The target is a sigma factor from Eubacteriales, or possibly one domain of it: MGYSQSALVEGIKNKDVLAYEYMINKYTKTIYCLAYNILCQSLNREDIEECVSDVFLDAWVKINDFDQEKGNFRTWLLILTKCKALIYKRKKVLQMLLLSKD

The starting binder is a nanobody: QVQLVESGGGLVQPGGSLRLSCAASRSISRALRMGWYRQAPGKERESVASHFTGRLILYADSVKGRFTISRDNAKNTVYLQMNSLKPEDTAVYYCTTYEIEEFGWSWGQGTQVTVSS

The site is largely helical. The target offers nonpolar surface at Val17, Tyr20, Ile24, Leu57 and Trp60, a patch around Thr28 and Tyr32, and acidic side chains at Glu21, Glu46 and Glu49. All structures and binding effects here are computed, not measured. Numbering is sequential along each chain, without an antibody scheme. Changed residues belong to the binder and their partners to the target; the parent is the best design so far.

The first trial puts serine in place of Leu56, and threonine in place of Leu58 and Ile100. The leucines meet target Trp60, while Ile100 rests against Thr28, Tyr32, Glu49 and Val52. Once these changes are made, the predicted interaction is severely undermined. No reliable pose emerges, plausibly because small polar groups cannot replace the lost hydrocarbon.

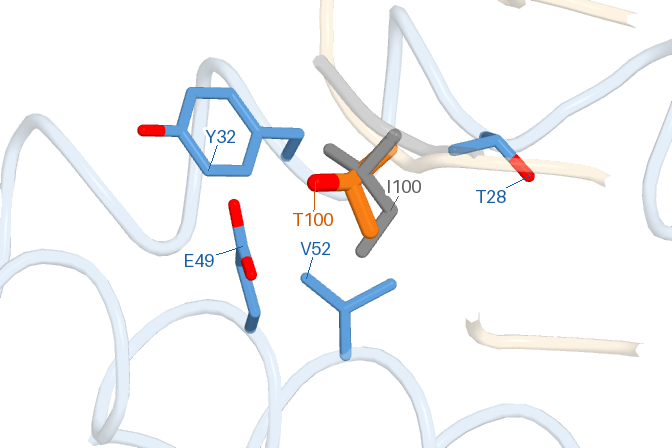
Threonine in place of Ile100, overlaid on the parent's pose near target Thr28, Tyr32, Glu49 and Val52 (old side chain gray, new orange, target blue). In every panel, a dashed line is a polar contact in that particular model; the text counts only contacts that most of the models share.

The second trial has lysine in place of Arg30, methionine in place of Tyr98 and phenylalanine in place of Glu101. The originals respectively pair with Glu49, cover Ile24 and Thr28, and graze Arg45. This variant probably binds far more loosely. Lysine pairs with Glu50, methionine keeps the tyrosine's partners, and phenylalanine reaches Tyr32. Binder Phe103 leaves Thr28, but no single cause is evident.

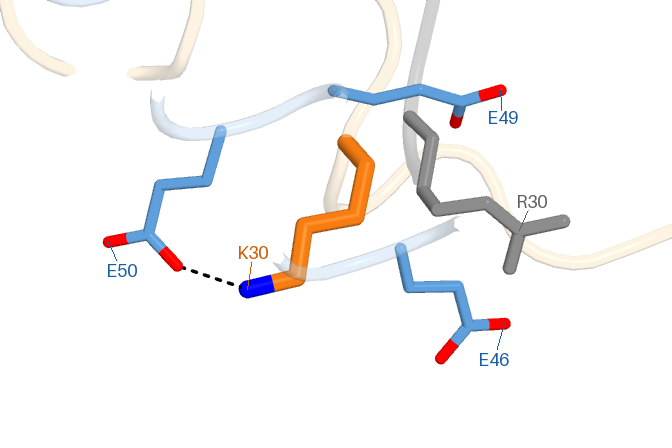
Lysine in place of Arg30, with target Glu46, Glu49 and Glu50.

The third trial uses lysine in place of Arg55, which has no lasting contact, and glycine in place of Ile100, beside Tyr32 and Val52. Our model suggests that this greatly hinders recognition. The pose becomes uncertain, perhaps because glycine removes the packing and loosens CDR3.

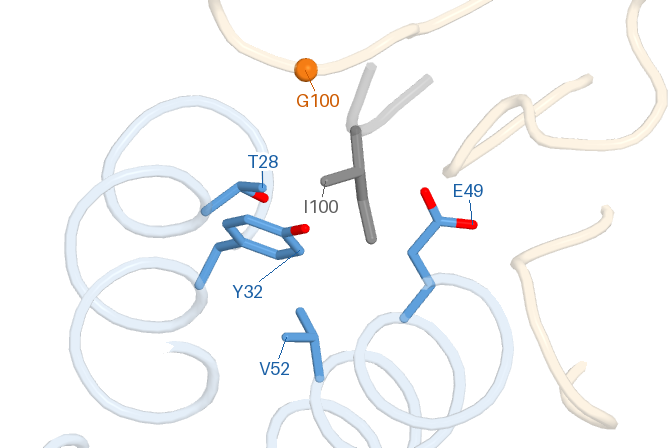
Glycine in place of Ile100, with target Thr28, Tyr32, Glu49 and Val52.

The fourth trial sets methionine in place of Ile100 and serine in place of Phe103, both neighbors of Thr28 and Tyr32. Against the parent, the variant is predicted to bind much more weakly. Methionine retains the isoleucine's partners, while serine only brushes Lys29, making the missing ring the likelier cause.

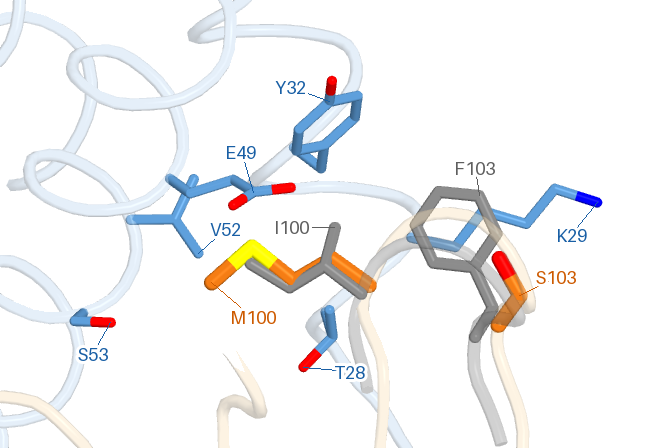
Methionine in place of Ile100 and serine in place of Phe103, with target Thr28, Lys29 and Tyr32.

The fifth trial takes methionine in place of Leu58, which touches Val17 and Trp60, and alanine in place of Tyr98, over Ile24 and Thr28. The prediction flags a large affinity loss. No dependable pose is found; alanine may leave a cavity where the ring lay.

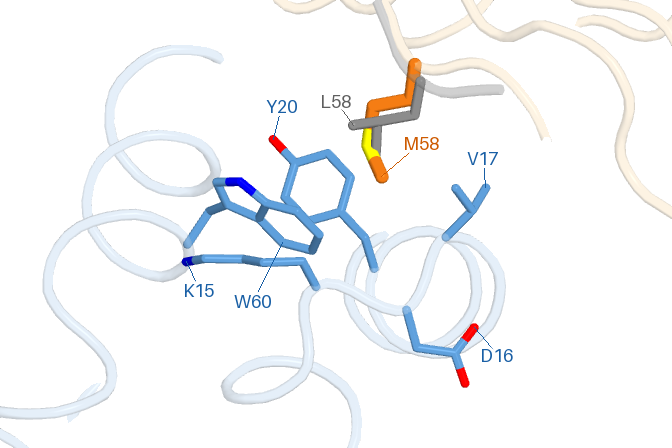
Methionine in place of Leu58, with target Val17, Tyr20 and Trp60.

The sixth trial has isoleucine in place of Leu56, against Tyr20 and Trp60, and phenylalanine in place of Tyr98, against Ile24 and Thr28. On the target, this is probably a wash, and the parent stays. Both keep their partners, adding Leu57 and Asn25 respectively, while binder Thr53 loses its hydrogen bond. The tyrosine hydroxyl appears dispensable.

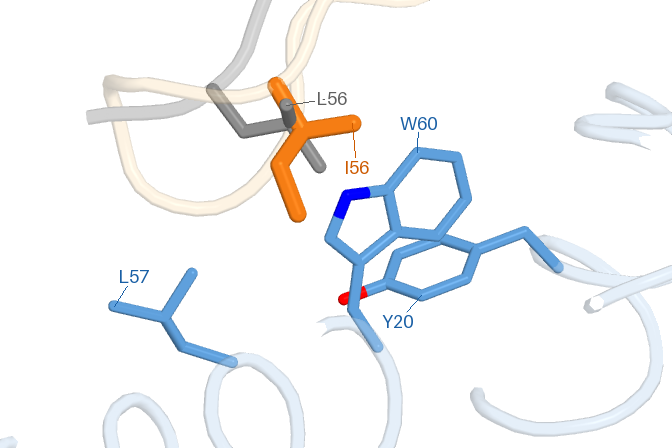
Isoleucine in place of Leu56, with target Tyr20, Leu57 and Trp60.

The seventh trial puts alanine in place of Thr53, hydrogen-bonded to target Ser53, and isoleucine in place of Leu56, beside Tyr20 and Trp60. With these made, the modelled interaction is strengthened, and the variant becomes the parent. Both new residues, along with binder Arg55, now meet Leu57. Covering this nonpolar side chain may be worth more than a hydrogen bond for which water competes.

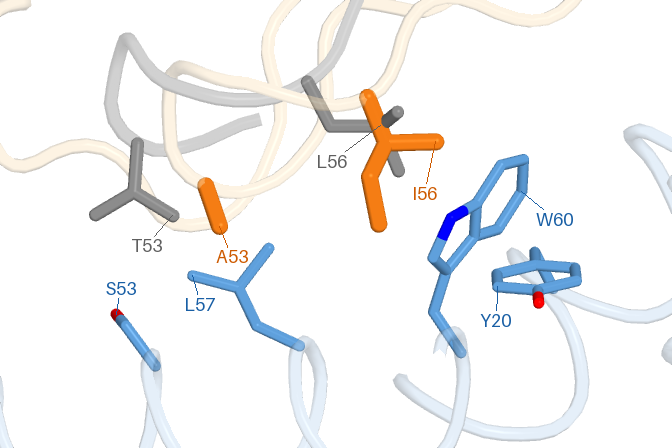
Alanine in place of Thr53 and isoleucine in place of Leu56, with target Ser53, Leu57 and Trp60.

The eighth trial brings lysine in place of Arg33, tryptophan in place of Phe52 and glutamine in place of Leu58. Arg33 pairs with Glu21, Phe52 spans Val17, Tyr20, Glu21 and Ile24, and Leu58 reaches from Lys15 to Trp60. Binding is probably looser. Lysine keeps the salt bridge, but tryptophan leaves Val17 and Glu21, and glutamine bonds to the Lys15 backbone while abandoning Tyr20 and Trp60. Poorer nonpolar packing may be responsible.

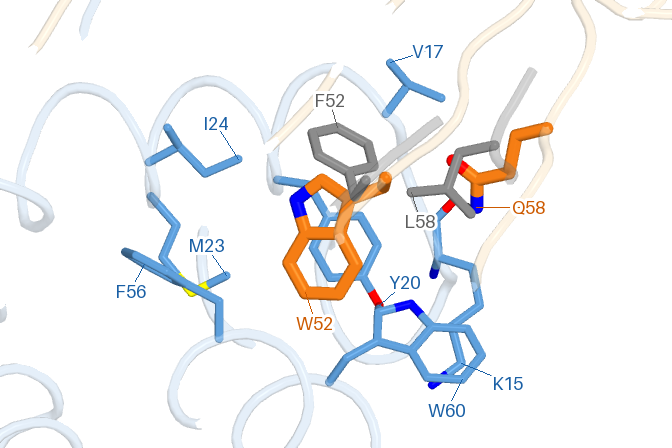
Tryptophan in place of Phe52 and glutamine in place of Leu58, with target Lys15, Val17, Tyr20 and Trp60.

The ninth trial uses phenylalanine in place of Leu32, which sits against Ile24, Ser53 and Phe56, and lysine in place of Arg33, the partner of Glu21. The model suggests that recognition suffers greatly. Both keep their partners, but binder Glu101 loses its backbone bond to Arg45 and approaches the like-charged Glu49. The bulkier ring may shift the fit.

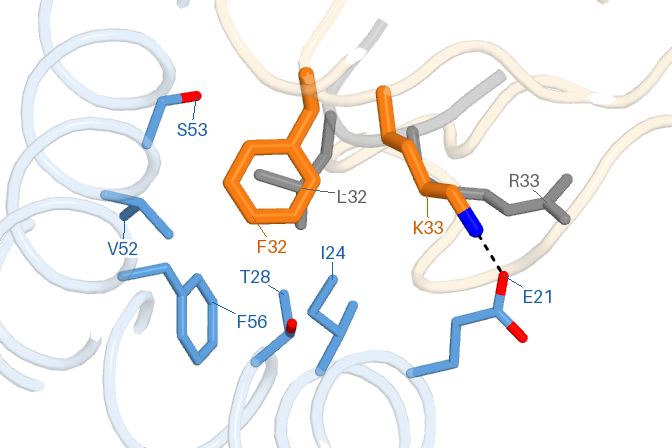
Phenylalanine in place of Leu32 and lysine in place of Arg33, with target Glu21, Ile24, Ser53 and Phe56.

The tenth trial sets tryptophan in place of Phe52, around Tyr20 and Ile24, and aspartate in place of Trp105, which lies on Glu21 and hydrogen-bonds to Asn25. Beside the parent, the variant is expected to bind far more weakly. The new tryptophan keeps only Tyr20, and aspartate scarcely reaches Asn25. An acid near Glu21 probably compounds the lost packing.

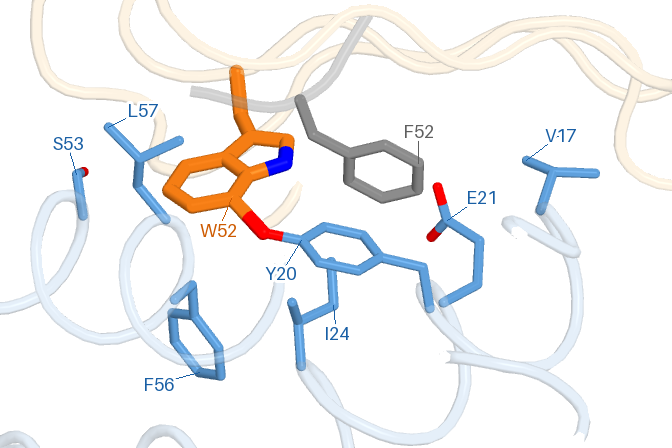
Tryptophan in place of Phe52, with target Val17, Tyr20, Glu21 and Ile24.

The eleventh trial takes phenylalanine in place of Ile56, against Leu57 and Trp60, and valine in place of Tyr59, which grazes Val17. The calculation flags an affinity loss. Phenylalanine keeps the same partners and valine makes no persistent contact, which leaves the decline largely unexplained.

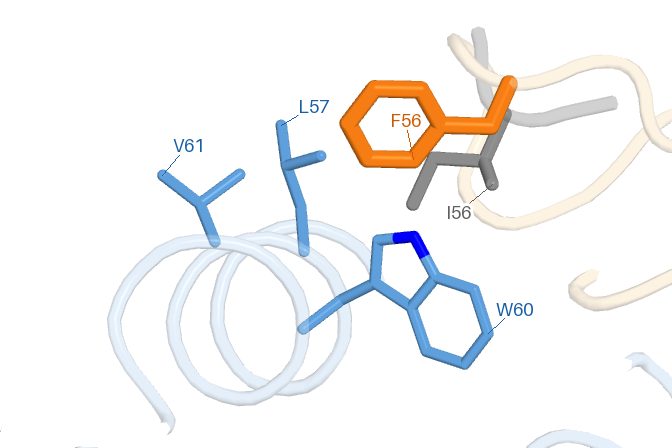
Phenylalanine in place of Ile56, with target Leu57 and Trp60.

The twelfth trial has leucine in place of Phe52, again around Tyr20 and Ile24, and serine in place of Glu101, whose backbone bonds to Arg45. On the target, this is a probable improvement, and it becomes the parent. Leucine meets Tyr20 and Trp60, and the backbone of binder Leu32 bonds to Tyr20, although binder Ser47 and Ser50 release Glu21. A smaller residue may allow closer seating, while serine, only skimming Arg45 and Glu49, may relieve repulsion.

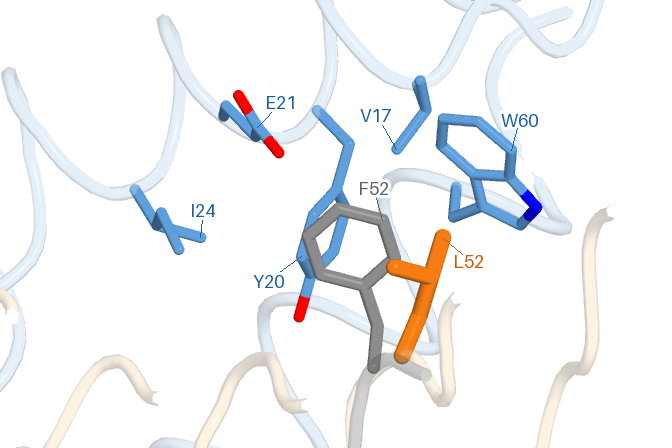
Leucine in place of Phe52, with target Tyr20, Ile24 and Trp60.

The thirteenth trial puts arginine in place of Ser29, asparagine in place of Arg30 and serine in place of Arg33. Ser29 has no regular partner; the old arginines form salt bridges to Glu49 and Glu21 respectively. Once these changes are made, the predicted interaction is strengthened, and all are carried forward. Asparagine bonds to the Glu46 backbone and rests against Glu49 and Glu50, while the other two make only glancing contacts. The old salt bridges may scarcely have repaid the cost of shedding water.

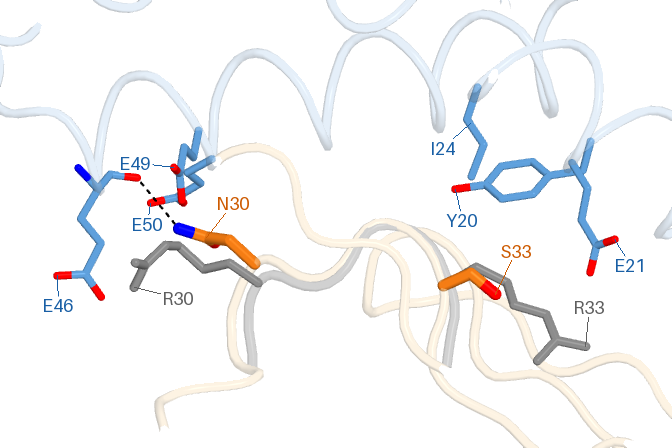
Asparagine in place of Arg30 and serine in place of Arg33, with target Glu21, Glu46, Glu49 and Glu50.

The fourteenth trial uses valine in place of Ile100, beside Tyr32 and Val52, and phenylalanine in place of Trp105, on Glu21, Ile24 and Asn25. Binding is probably indistinguishable from that of the parent, which stays. Valine gives up Val52, which binder Leu32 now touches, and phenylalanine packs against Asn25 without the hydrogen bond. Similar nonpolar shapes seem sufficient.

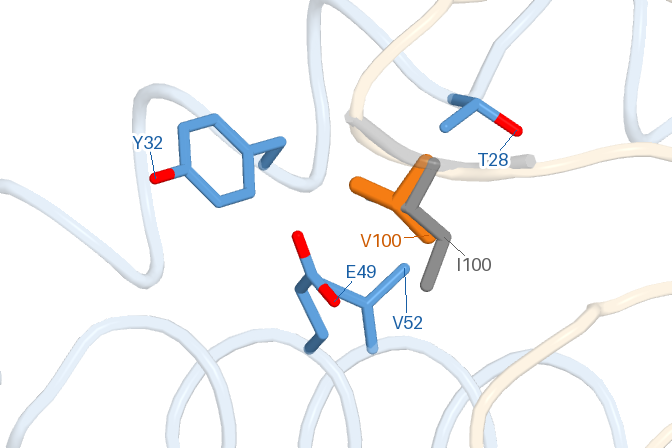
Valine in place of Ile100, with target Thr28, Tyr32, Glu49 and Val52.

The fifteenth trial sets tyrosine in place of Ala53, which touches Leu57 and bonds through its backbone to Tyr20, and glycine in place of Tyr98, over Ile24 and Thr28. Our model suggests that this strongly hinders recognition. The new tyrosine lies against target Ser53 and Asp54 instead, and glycine holds nothing. Crowding at one position and a gap at the other could both contribute.

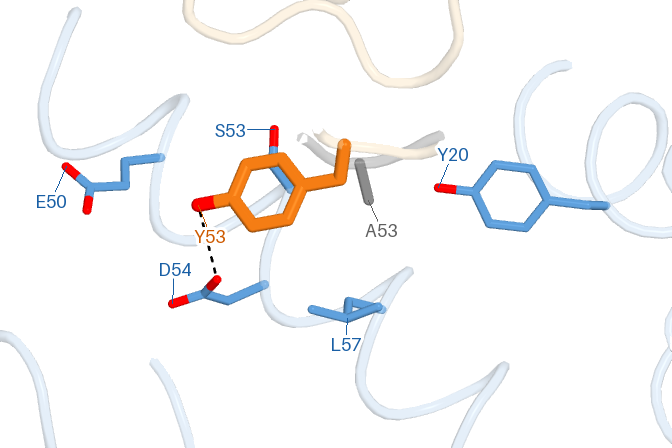
Tyrosine in place of Ala53, with target Tyr20, Ser53, Asp54 and Leu57.

The sixteenth trial takes arginine in place of Tyr98, on Ile24 and Thr28, and glycine in place of Phe103, on Thr28, Lys29 and Tyr32. The variant is predicted to bind more weakly than the parent. Arginine keeps Ile24 and bonds to Asn25, but neither new residue covers Thr28, so the rings are probably missed.

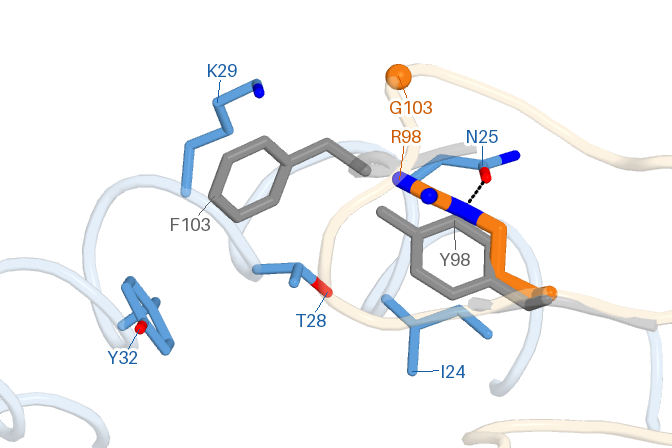
Arginine in place of Tyr98 and glycine in place of Phe103, with target Ile24, Asn25, Thr28, Lys29 and Tyr32.

The best design, from the thirteenth trial, also carries the changes of the seventh and twelfth. It has a confidently modelled interface and is predicted to bind far better than the start: QVQLVESGGGLVQPGGSLRLSCAASRSIRNALSMGWYRQAPGKERESVASHLAGRIILYADSVKGRFTISRDNAKNTVYLQMNSLKPEDTAVYYCTTYEISEFGWSWGQGTQVTVSS

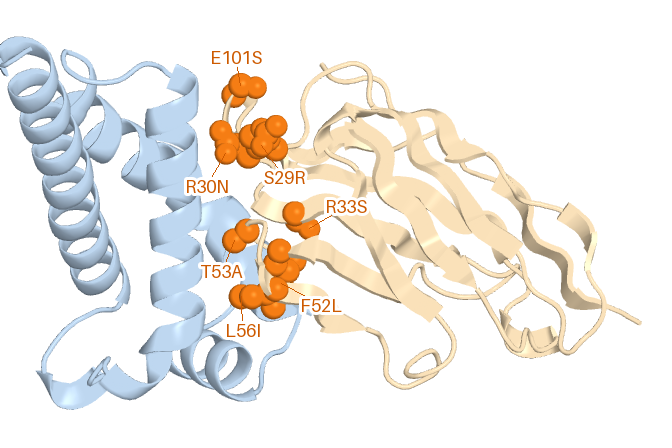
The final complex, with the target pale blue, the binder pale orange and side chains that differ from the start as orange spheres.

Since changes came in groups, each position's preference is an inference. The predictions favor compact nonpolar residues in the binder's CDR2: Leu52 against target Tyr20, Ala53 and Ile56 against Leu57, and Leu58 against Val17 and Trp60. In CDR1, they favor Leu32 against target Ile24 and Phe56, and neutral Asn30 and Ser33 over the original arginines. In CDR3, they favor rings at 98, 103 and 105 and a branched aliphatic residue at 100, covering the target from Glu21 to Tyr32, while binder Tyr37 retains a hydrogen bond to Glu21. They disfavor enlarging binder residues 32, 52, 53 or 56, placing acids near the target's glutamates, and replacing the main packing residues with tiny or polar ones.